# Designing a minibinder against a bacterial YHS domain-containing protein

The binder covers a patch of a bacterial YHS domain-containing protein made up of a helix near the N-terminus, the loop after it and a nearby strand. In the 70-residue starting design, strand 2 pairs with the target's loop, helix 1 meets the target's helix, and helix 2 lies across the patch.

Target: MAFVQGPEIWLNQLGVSVPCVVKTDRPAMLDEAHRVFINYETYYLADAEALATFRAAPWRFTGKVTDPVSNVRFEPDGDSPRRTHKGRLFYFATAEHAETFAREPGAYATPVVPYAGRM

Starting binder: REERFYRELKIRLEELKRKNKSVDIEIETSGDGDDFGSIRVTIYSPKNPGDAQRVLNEIMRIIEELEREL

This is the structural model for those sequences.
Amino acid sequence: MAFVQGPEIWLNQLGVSVPCVVKTDRPAMLDEAHRVFINYETYYLADAEALATFRAAPWRFTGKVTDPVSNVRFEPDGDSPRRTHKGRLFYFATAEHAETFAREPGAYATPVVPYAGRM
Amino acid sequence: REERFYRELKIRLEELKRKNKSVDIEIETSGDGDDFGSIRVTIYSPKNPGDAQRVLNEIMRIIEELEREL
């Protein structure tokens, strides 16, 4: 069987089960229709209602995330600076980091791979 | 090739479970010995569902790494 780039296919084939972060007594649906990207992380929700609740205020449910500029983990809140890049939401610990990201979003939107200088 | 992938996956999932003792991670395999044609993972953290989703993201990273390596 060939392995495909779509992680949801893998998660379902492995039978992964995880609770929804909004409706915590329900399993999350592991597919593209129920997923949201926040700060290098993918979150899956149980249904359309939970998805809408999550999208209205993601910081309430994500816990700590990684600031893409500093690589420091922090807890976002309603006042956290934020930017969207290619439909993906990023929170920052400071306005300065948000502006740094905005100048070159592609440089920060993907985590740095340690072996980049070895290729 | 699928067998090598599942073998490596199980090793890294067990390591992930050891590193995240605050999250209840159940890893079930079917088959005998080296036949890992089916792995089932259940992640449970009733007091902090965000930790369970964090572990899910680590699993996604493990899979992505293995796809690149194998």
């Amino acid at each position: 069987m060939a392995f495909v780039q779509g992680p949801e296919i893998w998660l379902n084939q492995l039978g992964v089960s995880v609770p929804c972060v909004v409706k915590t007594d329900r399993p999350a649906m592991l597919d593209e229709a129920h997923r949201v990207f926040i700060n290098y992380e993918t979150y899956y929700l149980a249904d359309a209602e939970a998805l809408a609740t999550f999208r209205a205020a993601p910081w309430r449910f994500t816990g700590k995330v990684t600031d893409p500029v500093s690589n420091v983990r922090f807890e976002p809140d309603g006042d956290s600076p934020r930017r969207t890049h290619k439909g993906r939401l990023f929170y920052f610990a400071t306005a300065e980091h948000a502006e740094t990201f905005a100048r070159e979003p592609g440089a920060y939107a993907t985590p740095v791979v340690p072996y980049a200088g070895r290729m | 090739r699928e067998e090598r992938f599942y073998r490596e996956l199980k090793i890294r999932l067990e390591e992930l479970k050891r590193k995240n003792k605050s999250v209840d991670i159940e890893i079930e395999t079917s088959g005998d010995g080296d036949d890992f044609g089916s792995i089932r993972v259940t992640i449970y953290s009733p007091k902090n569902p965000g930790d369970a989703q964090r572990v899910l993201n680590e699993i996604m990273r493990i899979i992505e790494e293995l796809e690149r390596e194998l």

All structures and outcomes here are computed predictions, plausible but unconfirmed by experiment. Each trial alters the best design so far, called the template, and its changes carry forward only if it becomes the new template.

## 1. F5->L and I59->M

For binding the target, F5->L with I59->M is predicted to be neutral. On binder helix 1, the smaller L5 only grazes target W10. Binder Y6 also leaves that ring, while binder F36 moves onto it. On helix 2, M59 reaches target V16, so gains may offset losses.

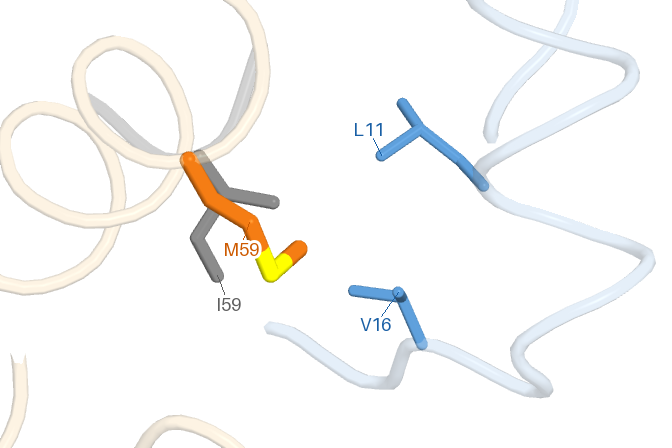
Binder I59->M beside target L11 and V16, with the old side chain gray, the new one orange and target residues blue. Throughout, dashed lines are the polar contacts of just the one model drawn; the text counts only contacts that most of the models share.

## 2. I43->Q and N57->V

With I43->Q and N57->V, predicted binding deteriorates. Binder I43 has a backbone hydrogen bond to target S17 and rests on target V18, while binder N57 hydrogen-bonds to target E41 and the T42 backbone. Neither replacement holds a lasting contact, and the binder shifts. Either a polar group at a hydrophobic spot or the loss of a hydrogen-bonding amide could be responsible.

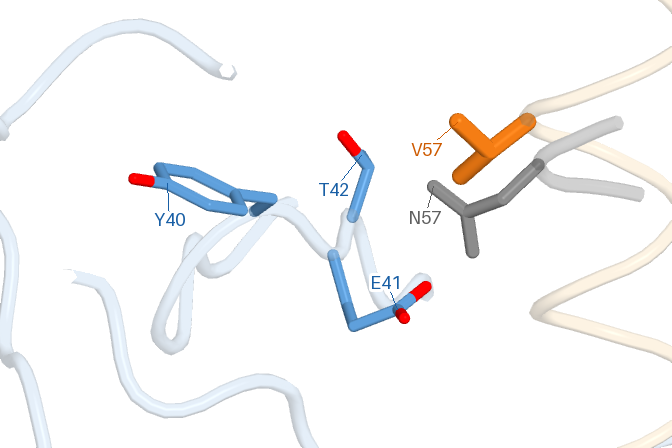
Binder N57->V with target Y40, E41 and T42.

## 3. V41->S and R54->D

V41->S and R54->D give what is expected to be a poorer binder than the template. It can no longer be placed reliably on the target. Binder V41 pairs its backbone with target L14 and S17, whereas binder R54 has no lasting partner. Serine may support the pairing strand less well than valine, though the changes are not separated.

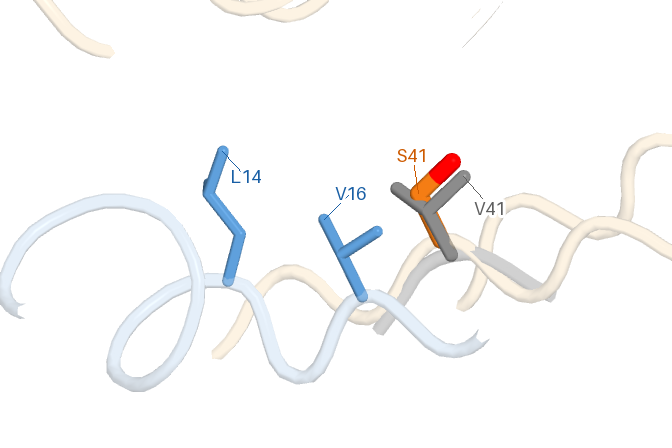
Binder V41->S near target L14 and V16.

## 4. L9->I and I43->L

For predicted binding, L9->I with I43->L is beneficial, and this design becomes the template. Binder I9 still meets target L14, and binder L43 keeps the backbone bond to target S17 and the contact with V18. Nearby, binder V41 adds a backbone bond to target G15 and touches target V16. Reshaping these hydrophobic side chains may let the strand sit more snugly.

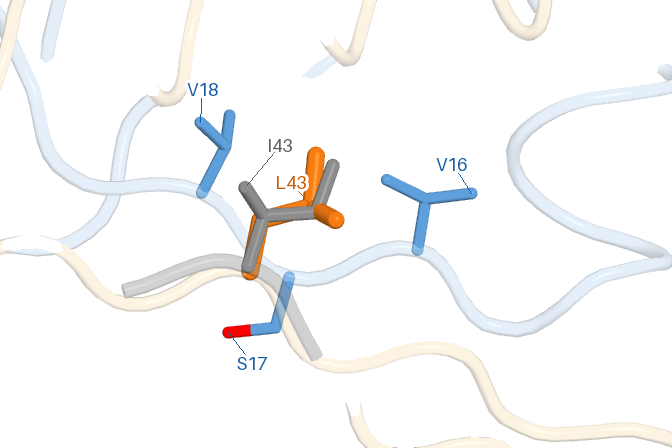
Binder I43->L along target V16, S17 and V18.

## 5. E65->I and E67->Q

With E65->I and E67->Q, computed binding holds about steady. Binder position 65 has no regular partner before or after. Binder E67 touches target F3 and hydrogen-bonds to target W10, while Q67 only brushes W10. The salt bridge from binder R61 to target E41 also goes, suggesting that these interactions can be spared here.

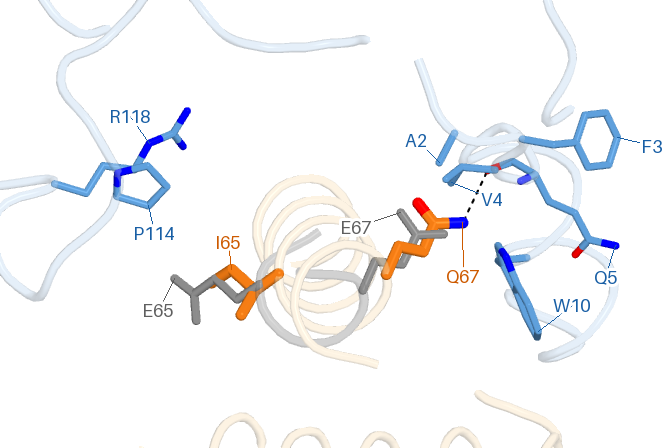
Binder E67->Q and E65->I with target F3, W10, P114 and R118.

## 6. P49->G and E67->A

P49->G and E67->A yield a predicted weaker binder. At one end of helix 2, binder P49 rests on target T24, whereas glycine only skims target V21 and T24. At the other, binder A67 loses hold of target F3 and W10. Trimming both ends plausibly removes too much contact, and glycine may also loosen the helix.

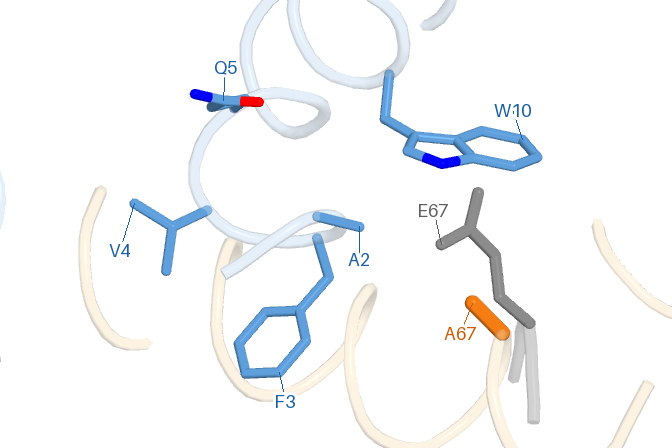
Binder E67->A near target F3 and W10.

## 7. V41->I and G50->A

In modelled binding, V41->I with G50->A is beneficial, and both enter the template. Binder I41 keeps backbone bonds to target G15 and S17 and lies against target L14 as well as V16. Binder A50 reaches target T62, where glycine only grazed target V21, and binder R61 gains contact with target Y115. Each change adds one carbon, and either may fill a small gap.

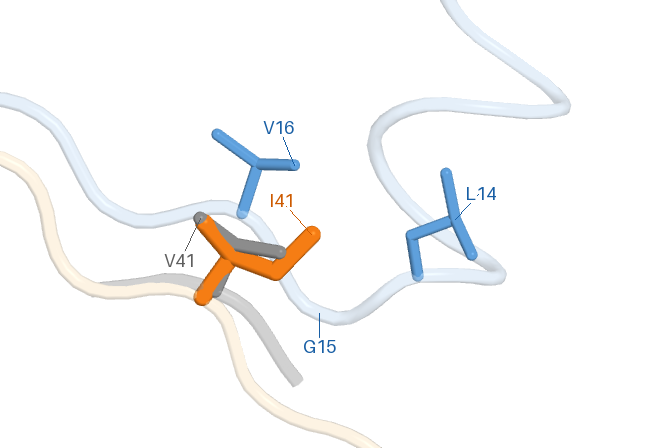
Binder V41->I beside target L14, G15 and V16.

## 8. A52->F and R61->L

With A52->F and R61->L, predicted binding deteriorates sharply, and no dependable bound arrangement emerges. Binder A52 sits close to target V18 and P19, where a phenyl ring may not fit. Leucine also cannot reproduce binder R61's salt bridge to target E41 or its hydrogen bonds to target Y40 and Y115. The share of each change is unknown.

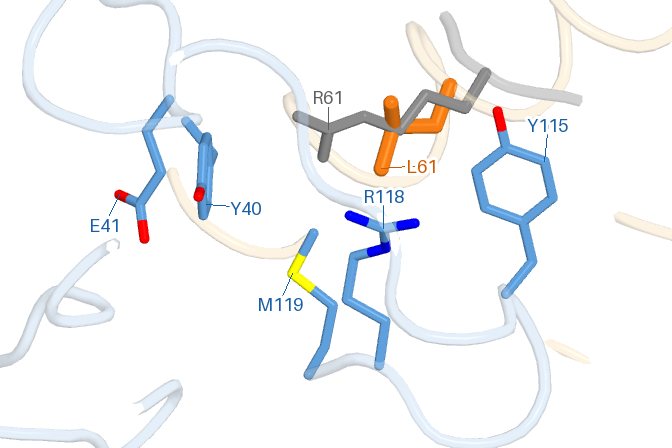
Binder R61->L with target Y40, E41, Y115 and R118.

## 9. I39->M and R54->E

I39->M and R54->E leave the binder's expected affinity on par with the template. Binder E54 turns a like-charge pairing with target R73 into a salt bridge. However, binder M39 has only a light hold on target L14, and binder I41 and A50 lose their contacts with target L14 and T62, respectively. Looser packing may cancel the better charge match.

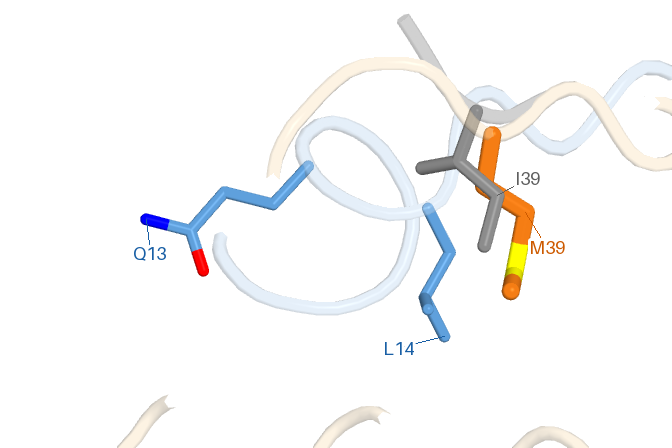
Binder I39->M next to target Q13 and L14.

## 10. E2->V and M60->E

For binding the target, E2->V with M60->E is predicted to be detrimental. Binder position 2 stays off the interface. Binder E60 keeps methionine's contacts with target P7 and L11 and adds a hydrogen bond to target Y44, but it brings a negative charge into a hydrophobic patch near target E8. Burying that charge beside another probably costs more than the bond returns.

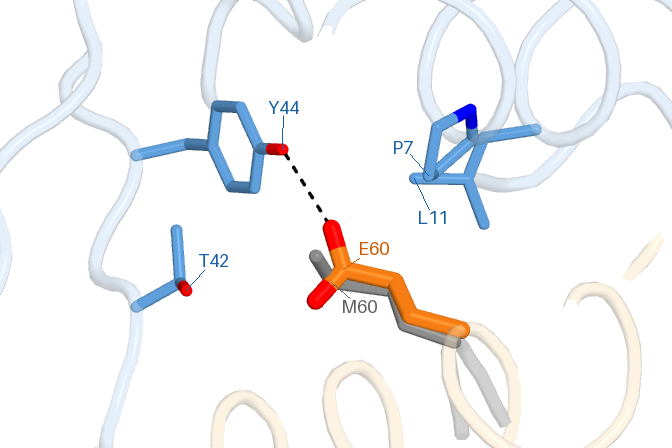
Binder M60->E among target P7, L11, T42 and Y44.

## 11. F5->I and Y6->L

With F5->I and Y6->L, modelled binding is about unchanged. Binder I5 still leans on target W10. Binder L6 gives up tyrosine's hydrogen bond to target Q13 and most of its contact with target L14. Neither aromatic ring on helix 1 appears essential.

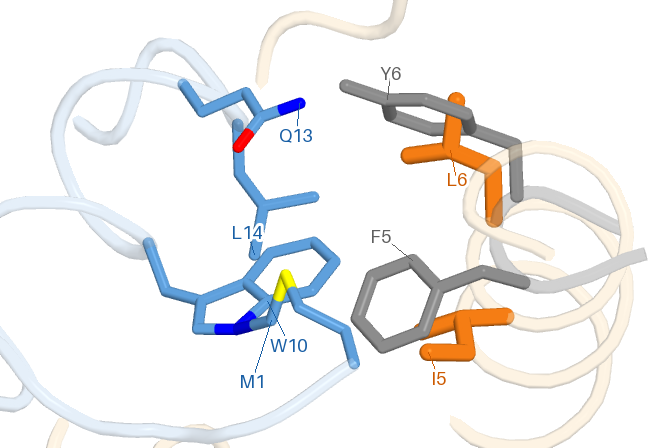
Binder Y6->L and F5->I with target W10, Q13 and L14.

## 12. F5->L and R61->L

F5->L and R61->L are expected to make a poorer binder. Binder L5 slips off target W10. Binder L61 touches target Y115 and A116 but lacks arginine's polar links to target Y40, E41 and Y115, and binder N57 loses its hydrogen bond to E41. Since F5->L is tolerated in trial 1, the wider disruption around target E41 is the likelier cause.

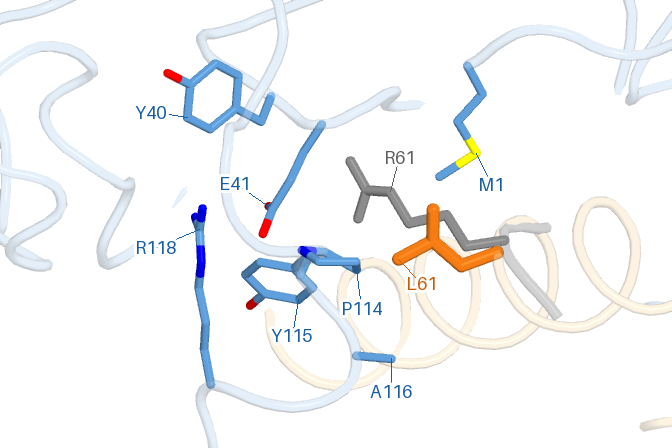
Binder R61->L near target Y40, E41, Y115 and A116.

## 13. Y6->F and L56->I

For computed binding, Y6->F with L56->I is neutral. Binder F6 loses touch with target Q13 and L14, while binder I56 keeps leucine's contacts with target L11 and Y44, so this hydrophobic site seems to accept either shape. Binder N57 sits less closely against the target strand, but binder R54 gains a salt bridge to target E41, perhaps compensating.

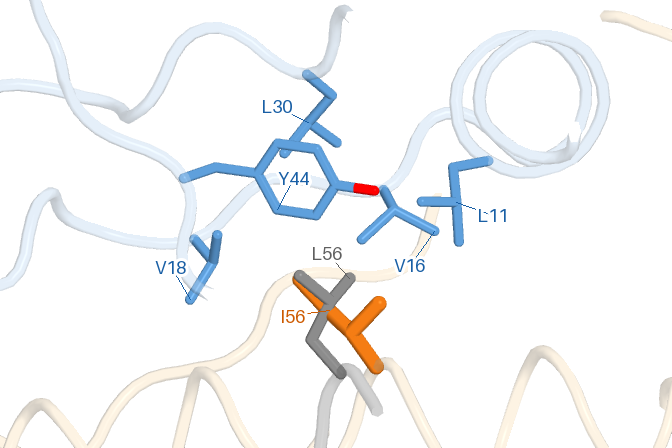
Binder L56->I among target L11, V16, V18, L30 and Y44.

## 14. I41->M and L56->R

With I41->M and L56->R, predicted binding falls far below the template's, and the binder's placement becomes uncertain. Binder L56 nestles against target L11 and Y44, an unfavorable setting for a long, charged arginine. Methionine at binder position 41 also removes a strand-favoring branched side chain from beside target L14 and V16. Both may contribute.

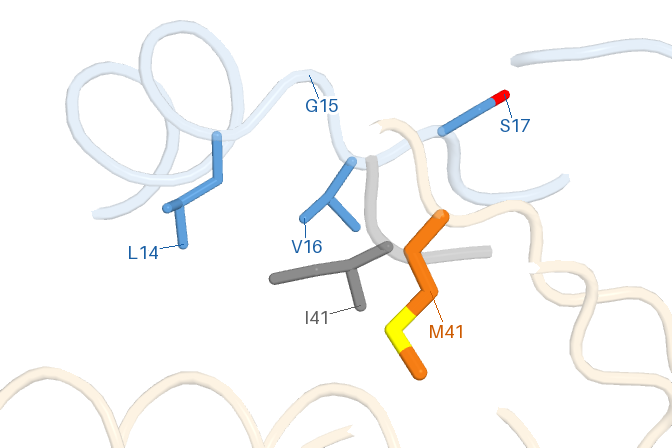
Binder I41->M along target L14, G15, V16 and S17.

## 15. R61->I and I63->M

R61->I and I63->M produce a predicted weaker binder. Binder M63 preserves the contacts with target W10 and L14, but binder I61 retains none of arginine's. As in trial 12, binder N57 also loses its hydrogen bond to target E41, again pointing to that polar cluster. Binder Y6 leaves target L14 too.

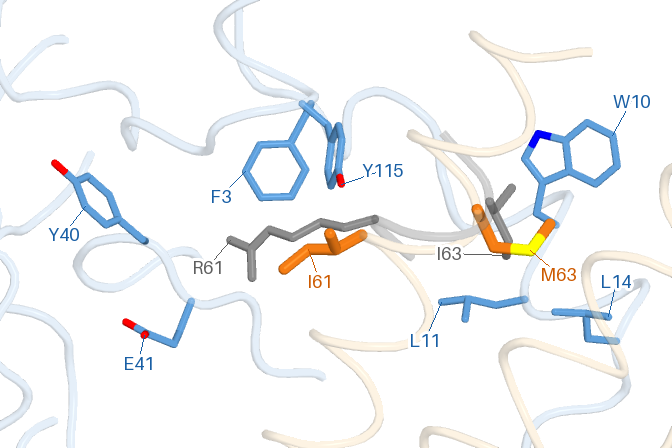
Binder R61->I and I63->M with target W10, L14, Y40, E41 and Y115.

## 16. Y6->F and R61->P

As far as predicted binding goes, Y6->F with R61->P is neutral. Binder F6 drops the hydrogen bond to target Q13 but stays on L14, and binder P61 keeps only a contact with target Y115. That is surprising, since proline removes the salt bridge and usually strains a helix. Binder N57 keeps its bond to target E41, however, and binder A52, E58 and I63 gain contacts with target P19, M119 and F3, which may compensate.

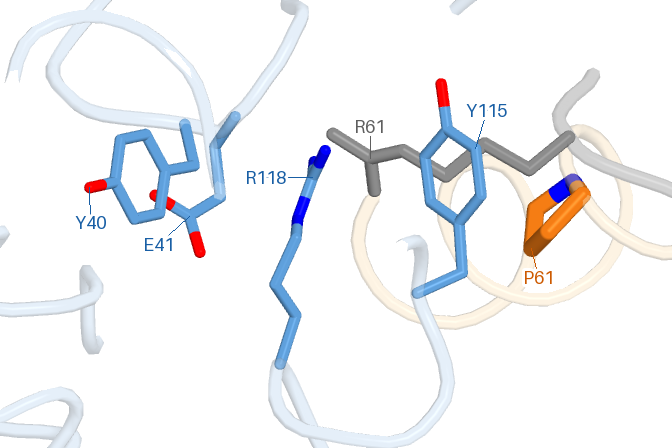
Binder R61->P beside target Y40, E41, Y115 and R118.

## 17. L43->H and R61->A

With L43->H and R61->A, computed binding deteriorates greatly. Binder H43 loses the backbone bond to target S17 and the contact with V18, and binder I41 loses its bond to target G15. Binder A61 touches only target Y115. As in trial 2, a polar residue at binder position 43 accompanies lost strand pairing, though neither trial isolates it.

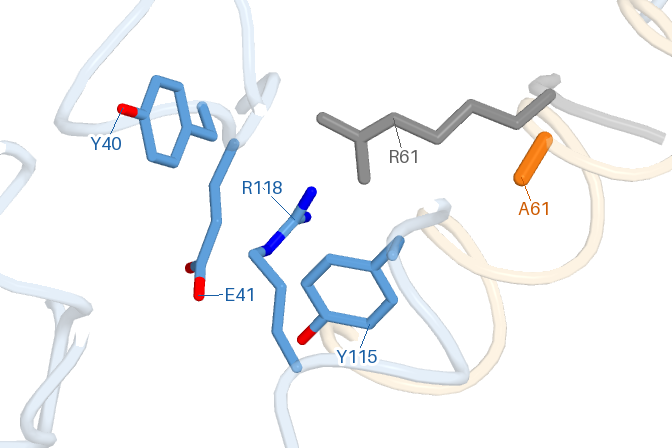
Binder R61->A with target Y40, E41, Y115 and R118.

## 18. P49->Y and E67->M

P49->Y and E67->M give a predicted better binder, which becomes the template. Binder Y49 keeps proline's contacts with target V21 and T24 and extends to target P19. Binder M67 lies against target W10 without glutamate's hydrogen bond. Better nonpolar coverage at either end of helix 2 could explain the gain.

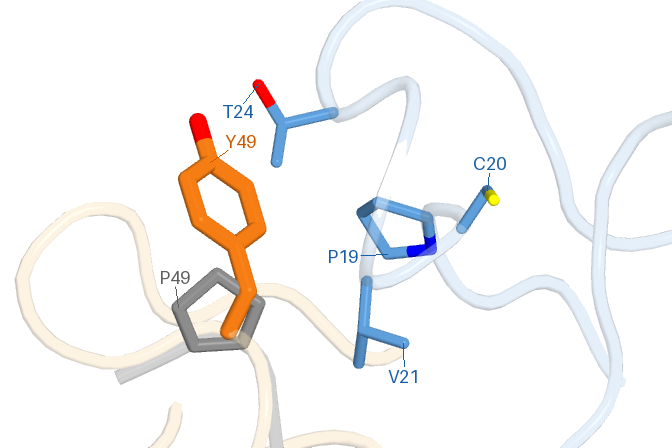
Binder P49->Y beside target P19, C20, V21 and T24.

## The final design

The best design comes from trial 18 and carries L9->I, V41->I, I43->L, P49->Y, G50->A and E67->M. It is predicted to bind far better than the start, with a confidently modelled interface.

Final binder: REERFYREIKIRLEELKRKNKSVDIEIETSGDGDDFGSIRITLYSPKNYADAQRVLNEIMRIIEELMREL

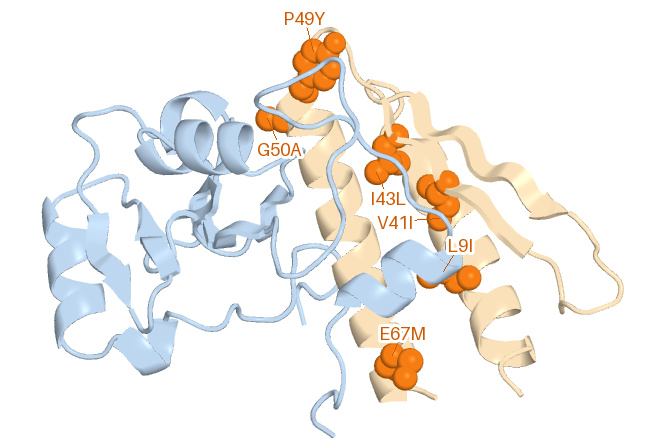
The final complex, with the target pale blue, the binder pale orange and side chains that differ from the start as orange spheres.

## What this target wants from a binder

Because changes come in pairs, preferences at single positions are inferences. The predictions favor a binder strand paired with the backbone of target L14, G15 and S17, with branched hydrophobic residues such as binder I41 and L43 covering target L14, V16 and V18. They also favor a nonpolar helix face, with binder L56, M60, I63 and M67 over target P7, W10, L11, L14 and Y44. Binder Y49 and A50 extend that coverage to target P19, V21, T24 and T62.

Polar side chains suit the target's strand: binder Q53 bonds to the backbone of target Y44 and of P19 in the loop, and binder N57 and R61 engage target E41 and the neighboring backbone. Arginine is the safest choice at 61, although proline is tolerated in one pairing. Binder positions 5 and 6 are more permissive.

The predictions argue against polar or charged residues at binder positions 41, 43, 56 and 60, a bulky ring at 52, valine at 57, and shrinking 49 and 67 together.